The target was a GCN5-related N-acetyltransferase from Exiguobacterium.

Target sequence: MRIEQHLEMTLSESMDKELTELLQHAFPSIYPNRRYFKQLPHLRLIAYEDERIIGQVGLDFRVMNVDGEAIHVLGIIDLCVREEVRGRGVGRALMEKVIALGEAYSIDFLLLFADRTDLYERIGFHTVSNACTWLKINDENQTTRGIGEARFEELMIRQVGDKRWTDGTLDVLGYLY

Starting minibinder sequence: RRRFFSEKDFRRIFEYYRRQAEKYRLSDEEFAHNFSRFVDYLEFQAGRERFEKLAAKLSSESPEARRFFELARR

Co-folded model of the target and the binder:
């Protein structure tokens, strides 16, 4: 197994097709017939076995604002692994690379919306309950629907730098993951 | 696909990013980082020609818009 980093805008047509199939199988009934849910990530980590894509994670480098303070965030999007290779440490290997990137790029926090919080707690994430605001985007036609406001039970962060997380409003400063 | 966003939607999204940069006093680098992602996405969806026409129109109306698109596209 090897893991490669790919800028989103450099993905080939064949990679687009394979990623679309992977994501639709990993998130059945919800994922659209494309390689992204709401908006494209900045880059992806892609795991290969025998030149076949076996897993991926999307990454978004973003400046957000929590309680009036700017924070540099690495957003983690749509981590998934092919069913036939699950339990072989592919997801953990992808996440280890994500954590290393956060440390290398002076990120303040890693941030994700977890489907299973216990999985991420084991690698240093914890849930937070901030009220969030974000730019609402229509998934099909990419038009704005104003500003969203909510709290999310699935929101998790991992501290990387010296900044402390606070409980004020989190302005995501863009679309929601 | 070319119907995903109108000129009106384009302006609304640009104005959102502009207002947030002002509200939180983002540096040019921080703004460009966040906004360039949206620019890349719009170009991906609309195609280069349509995106450039919309960006050029807004840039001709506003030096601030021109500066922001230049920062995002470097």
């Amino acid at each position: 197994m090897r893991i490669e980093q790919h800028l989103e805008m450099t993905l080939s047509e064949s990679m687009d097709k394979e990623l679309t199939e992977l994501l639709q199988h990993a998130f059945p009934s919800i994922y659209p017939n494309r390689r992204y849910f709401k908006q494209l990530p900045h880059l992806r980590l892609i795991a290969y076995e025998d030149e076949r894509i076996i897993g991926q994670v999307g990454l978004d480098f973003r400046v957000m604002n929590v309680d009036g303070e700017a924070i540099h965030v690495l957003g983690i999007i749509d981590l998934c692994v092919r069913e036939e290779v699950r339990g072989r440490g592919v997801g953990r290997a992808l996440m280890e690379k994500v954590i290393a990137l956060g440390e290398a790029y002076s990120i303040d926090f890693l941030l994700l919306f977890a489907d299973r919080t216990d999985l991420y707690e084991r690698i240093g994430f914890h849930t937070v309950s901030n009220a969030c605001t974000w730019l609402k985007i229509n998934d099909e036609n990419q038009t704005t629907r104003g500003i969203g406001e909510a709290r999310f039970e699935e929101l998790m962060i991992r501290q990387v730098g010296d900044k402390r997380w606070t409980d004020g409003t989190l302005d995501v400063l863009g679309y929601l993951y | 696909r070319r119907r995903f966003f109108s000129e009106k939607d384009f302006r609304r999204i640009f104005e959102y990013y502009r207002r947030q940069a002002e509200k939180y006093r983002l540096s040019d680098e921080e703004f460009a980082h966040n906004f360039s992602r949206f620019v890349d996405y719009l170009e991906f969806q609309a195609g280069r020609e349509r995106f450039e026409k919309l960006a050029a129109k807004l840039s001709s109306e506003s030096p601030e818009a021109r500066r922001f698109f230049e920062l995002a596209r470097r």

All structures and binding outcomes described here were computed, and none was measured experimentally.

Trial 1 introduced F4H, R12Y and Y16L into the starting binder and gave a far poorer predicted binder. In helix 1, Y16 had lain against target L135, I147, L173 and G174 and hydrogen-bonded to the G174 backbone. Leucine, shorter and without a hydroxyl, kept only L135, while loop residue 4 lost target N141 and Q142. New contacts from binder Y12 and Y17 apparently did not compensate, and the mutations were discarded.

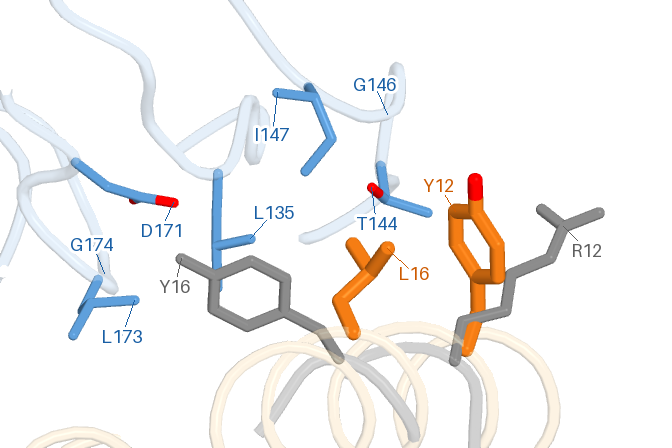
Binder Y16L and R12Y near target L135, T144, I147, L173 and G174, with old side chains in gray, new ones in orange and target residues in blue. Dashes in these pictures mark polar contacts in a single prediction; the description keeps to bonds found in a majority of the models.

In trial 2, F4Q and H33Y made predicted affinity much lower than in the starting design. In helix 2, tyrosine retained the contacts of H33 with target F61 and R62 and added V63, but lost the hydrogen bond to the F61 backbone. Binder E30 stopped bonding to target H72, and residue 4 again disengaged. Either mutation could have been responsible.

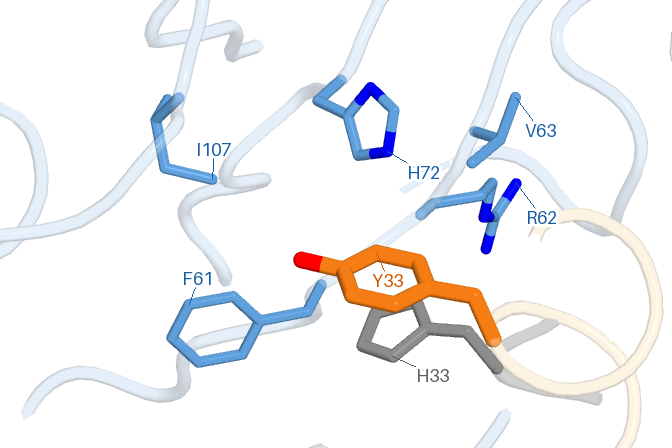
Binder H33Y beside target F61, R62, V63 and H72.

Trial 3 combined D9E, Q20E and R37M, and the variant was expected to be a much weaker binder. It could not be placed reliably on the target. Binder D9 had touched target T143 and Q20 had touched L173, while R37 had formed a salt bridge with target D60 and a hydrogen bond to the L40 backbone. Methionine can form neither, although its share of the decline was unknown.

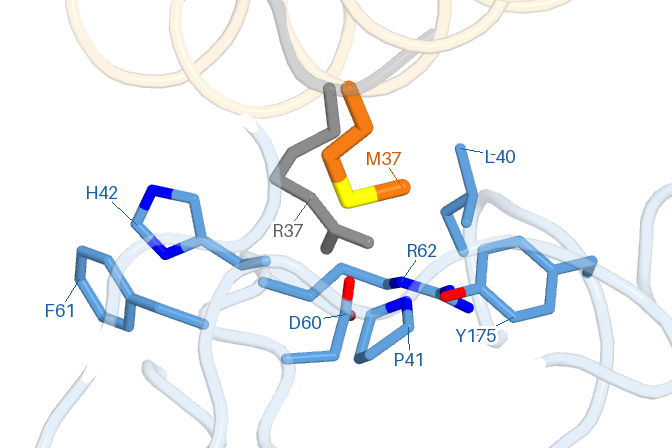
Binder R37M near target L40, H42 and D60.

With R12S, E30Q and Y41Q, trial 4 produced a better predicted binder. Y41 in helix 2 had contacted target Y36 and Q39 and hydrogen-bonded to Q142. Glutamine instead bonded to Y36 and the L40 backbone, suggesting that a flexible amide suited this partly polar site. Binder Q30 kept target V63 but lost the bond to H72, and residue 12 remained peripheral. All three mutations were carried forward in the new best design so far.

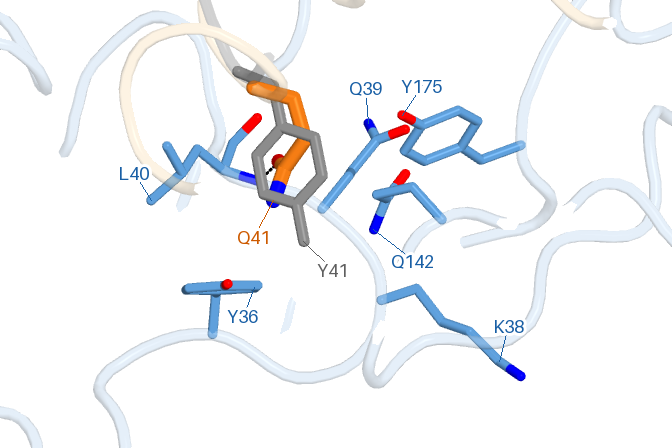
Binder Y41Q among target Y36, Q39, L40 and Q142.

Trial 5 tested R3K, Y24R and L26A. Predicted affinity fell far below that of the best design so far, and no reliable complex emerged. Binder R3 and L26 had only grazed the target, whereas Y24 in helix 1 had rested against target N65, D171 and L173 and hydrogen-bonded to D171. Losing that ring and hydroxyl was a plausible cause, even though arginine could in principle pair with aspartate.

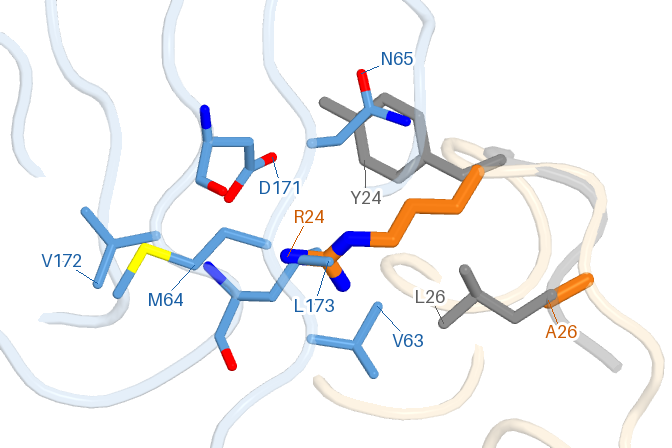
Binder Y24R and L26A, overlaid on the earlier pose, near target N65, D171 and L173.

F4E, F5V and R37G, in trial 6, left predicted affinity about the same. Glycine gave up the salt bridge from binder R37 to target D60 and its hydrogen bonds to L40, P41 and H42. New bonds from binder D9 to target T143 and from binder Q45 to the target E140 backbone may have offset this. The arginine therefore seemed dispensable in this combination, but the variant was not kept.

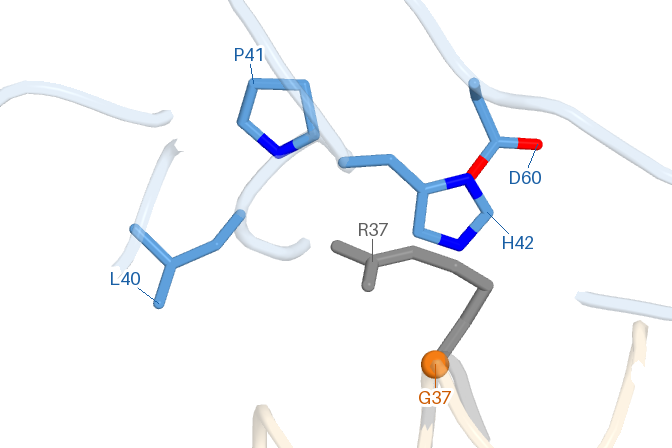
Binder R37G beside target L40, P41, H42 and D60.

Trial 7, with Y17T, Q30R and H33N, yielded a far poorer predicted binder whose placement was uncertain. Binder Y17 had lightly touched target L173 and G174, while Q30 and H33 had covered the target strand from F61 to V63. Arginine brought positive charge toward a strand bearing R62, and asparagine offered less surface, but neither explanation could be checked without a dependable structure.

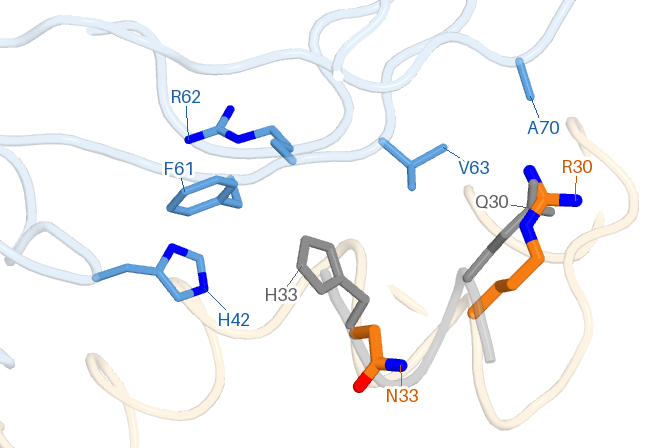
Binder H33N and Q30R, overlaid on the earlier pose, near target F61, R62 and V63.

The trial 8 variant carried N34D, R37I and F38S and was expected to be a much weaker binder. No credible pose was found. Binder N34 had hydrogen-bonded to the target V63 backbone, and aspartate lacks its donor group. Isoleucine could not reproduce the polar contacts of R37, although their loss had been tolerated in trial 6. Binder F38 had no persistent target contact and may instead have supported the fold.

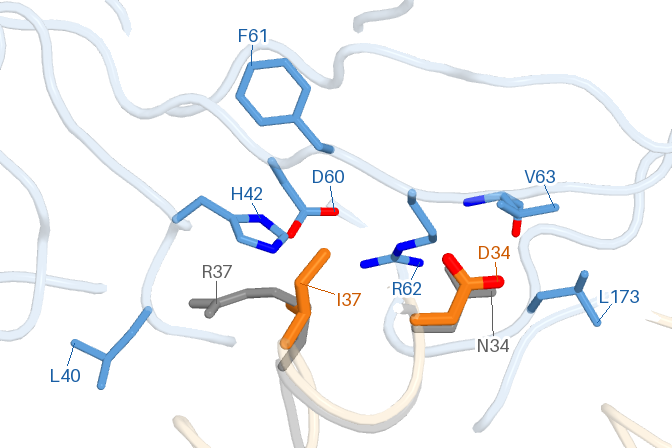
Binder R37I and N34D, overlaid on the earlier pose, near target H42, D60 and V63.

In trial 9, Y16I, F38V and Q41A gave much lower predicted affinity, again without a reliable complex. Isoleucine lacked the ring and hydroxyl that binder Y16 had presented to the target patch around L173 and G174, and alanine could not hydrogen-bond to target Y36 or L40. Binder F38 was also shortened again, so weakened contacts could not be distinguished from a disturbed fold.

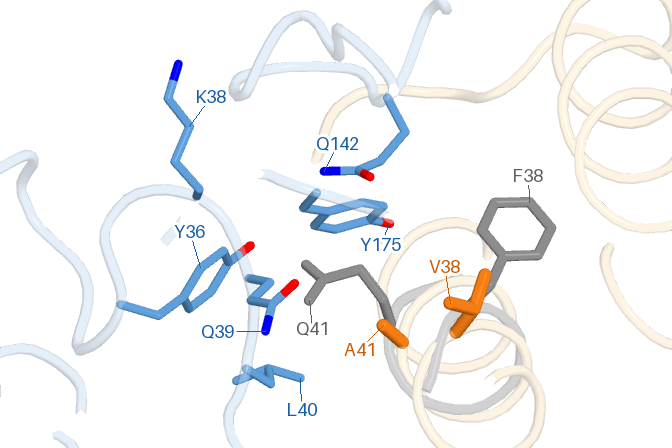
Binder Q41A and F38V, overlaid on the earlier pose, near target Y36, Q39, L40 and Q142.

Trial 10 brought in I13T, D40W and Q41F, with little change in predicted affinity. Binder T13 gained a hydrogen bond to target T144, and W40 extended the contact of D40 from target M9 to E8 and L40. Binder F41 lay against target Y36, Q39, L40 and Y175 without the glutamine's hydrogen bonds. Added surface may have balanced lost polar contacts, and the best design so far was retained.

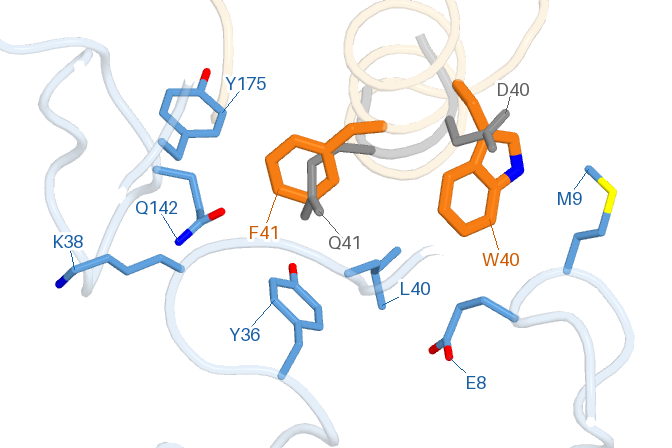
Binder Q41F and D40W near target E8, M9, Y36, L40 and Y175.

After R1Q, F4D and Q20R in trial 11, the design was an equally good predicted binder. R20 in helix 1 preserved the glutamine's contact with target L173 and added a salt bridge to D171, perhaps worth little because exposed charges are already well solvated. Binder residues 1 and 4 had little contact to lose in this background. The mutations were not adopted.

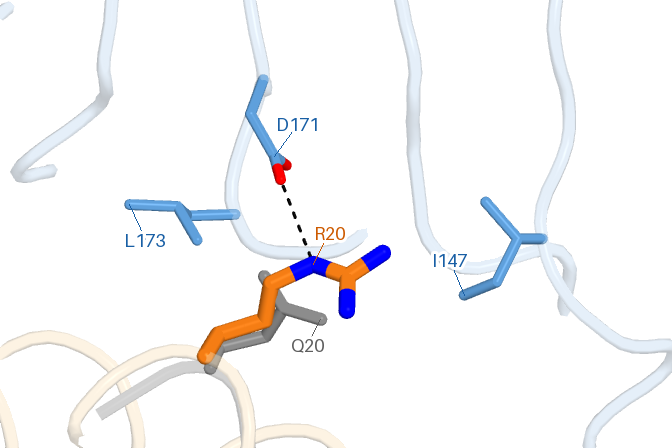
Binder Q20R beside target I147, D171 and L173.

Trial 12 introduced D9I, Q20E and L42M, and predicted affinity was again essentially unchanged. Binder E20 placed a negative charge near target D171 but still touched L173. Together with trial 11, this suggested that charge mattered little at position 20. Binder I9 maintained the contact with target T143, while M42 lost that with Q142. This variant was also set aside.

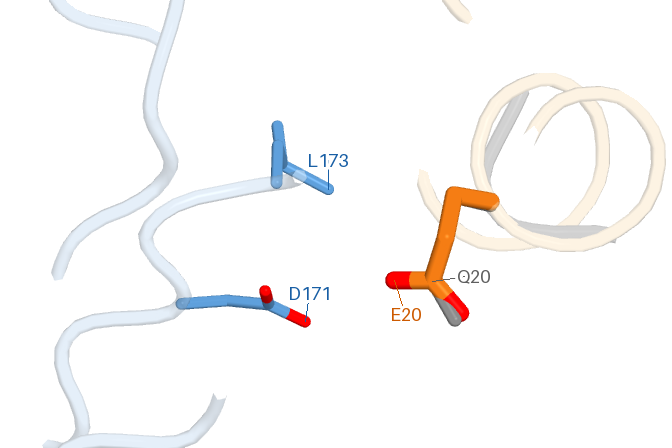
Binder Q20E near target D171 and L173.

The trial 13 mutations, H33I and L42I, gave a design expected to be a stronger binder. Binder I33 exchanged the histidine's contact and hydrogen bond with target F61 for contact with V63, while keeping R62. A compact hydrophobic side chain may have fitted this strand better than the tyrosine or asparagine tried earlier. Binder I42 lost target Q142, and D9 gained a bond to target T143. The effects were not separated, and both mutations entered the best design so far.

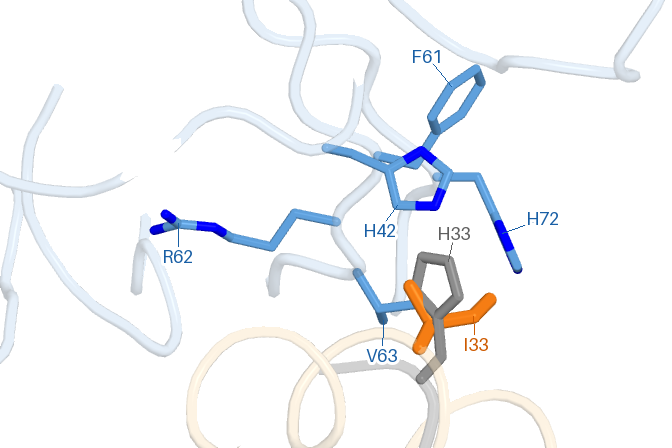
Binder H33I against target F61, R62 and V63.

Trial 14 combined F4A, F5K and Y24M. The result was a far poorer predicted binder, and its pose shifted. Binder M24 still reached target N65 and L173 but lost D171 and the tyrosine's hydrogen bond to it. Binder K5 also lost the contact F5 had made with target Q142. As in trial 5, the decline was consistent with a need for Y24, although the loop mutations could have contributed.

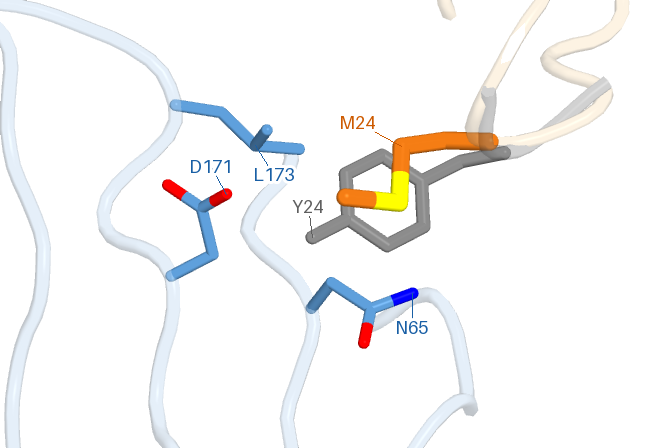
Binder Y24M near target N65, D171 and L173.

Predicted affinity was higher with R3I, F5I and Q45I in trial 15. In the binder's N-terminal loop, I3 traded a hydrogen bond to the target E140 backbone for contact with both E140 and N141, and I5 kept Q142. In helix 2, I45 met target Y36 instead of bonding to Q142, a reasonable match of hydrophobic surfaces. Binder S12 and Q41 gained bonds to target T144 and Y175, respectively. The benefit could not be assigned to one mutation, and all three joined the best design so far.

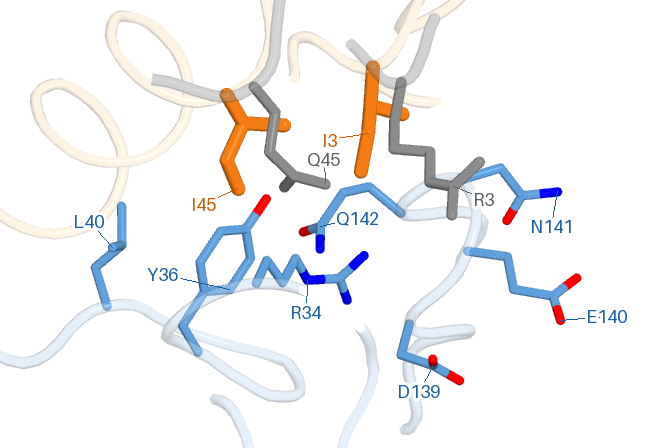
Binder R3I and Q45I near target Y36, E140, N141 and Q142.

Trial 16, with Y16W and K23R, gave a poorer predicted binder. Binder W16 covered target L135, I147, L173 and G174 as tyrosine had, but lacked the hydrogen bond to G174. Nearby, binder S12 and I13 lost packing against target T144 and I137. Since residue 23 only skimmed target D171 before and after, the missing hydroxyl or bulkier ring at position 16 was the likelier cause.

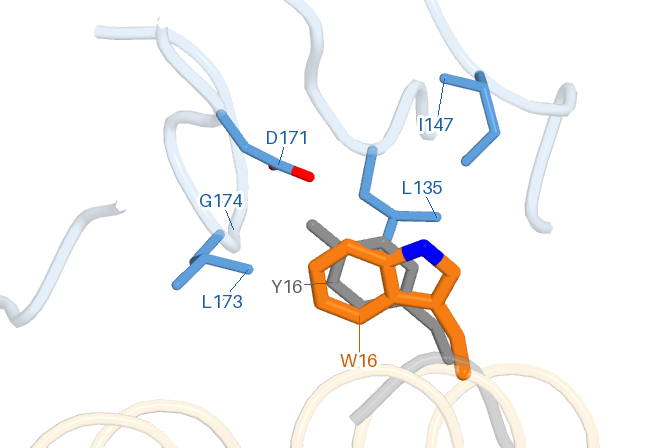
Binder Y16W beside target L135, I147, L173 and G174.

D9Y and Q41T, in trial 17, produced a comparable predicted binder. Binder Y9 hydrogen-bonded to target D139 instead of T143, and T41 kept the bond to the target L40 backbone while losing Q39 and Y175. The binder's N-terminal loop exchanged the contacts of I3 and I5 for hydrogen bonds to target Q142. These changes apparently cancelled, and neither mutation was kept.

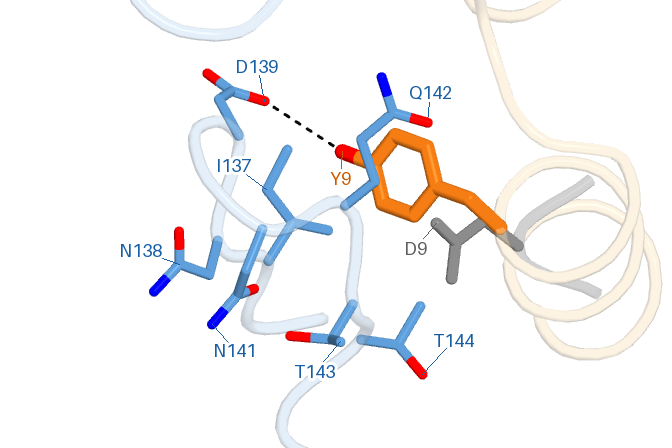
Binder D9Y near target D139, Q142 and T143.

In trial 18, N34G, Q41L and I42R gave a design expected to be a much weaker binder. Binder G34 lost the asparagine's contact and hydrogen bond with target V63, and glycine can also destabilize a helix. Binder L41 remained against target Q39, L40 and Y175 but formed no hydrogen bonds, a loss tolerated with phenylalanine in trial 10. This pointed toward position 34, and new bonds from binder R42 to target Q142 and Y175 did not compensate.

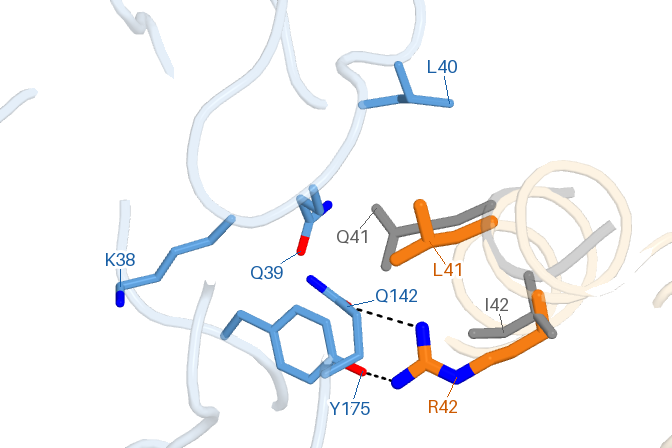
Binder Q41L and I42R near target Q39, L40, Q142 and Y175.

The best design overall came from trial 15 and carried R3I, F5I, R12S, E30Q, H33I, Y41Q, L42I and Q45I. It was a far better predicted binder than the starting design, with a confidently modelled interface.

Final sequence: RRIFISEKDFRSIFEYYRRQAEKYRLSDEQFAINFSRFVDQIEFIAGRERFEKLAAKLSSESPEARRFFELARR

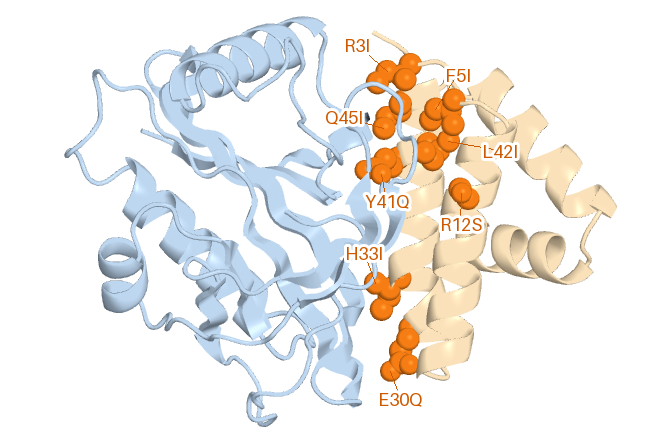
The final complex, with the target in pale blue, the binder in pale orange and side chains differing from the start shown as orange spheres.

The predictions favored tyrosines at binder positions 16 and 24, whose rings flanked target L173 and whose hydroxyls could bond to G174 and D171. On the target's R62–V63 strand, they favored a compact hydrophobe at binder position 33 and asparagine at 34 to engage the backbone. Glutamine at binder position 41 suited target Q39, L40 and Y175, although phenylalanine and threonine were tolerated. Binder F44 and I45 supplied hydrophobic surface for target M9, L40 and Y36, while I3, I5, D9 and S12 lined the target loop from E140 to T144.

Replacing binder Y16, Y24, N34 or F38 always accompanied lower predicted affinity and appeared best avoided, though each was changed only alongside other residues. Binder positions 9 and 20 accepted varied side chains, and neither adding a salt bridge to target D171 nor removing the one to D60 appreciably changed predicted affinity in trials 11 and 6. Overall, the predictions favored close-fitting aromatic and branched side chains with well-placed hydrogen bonds over added charge.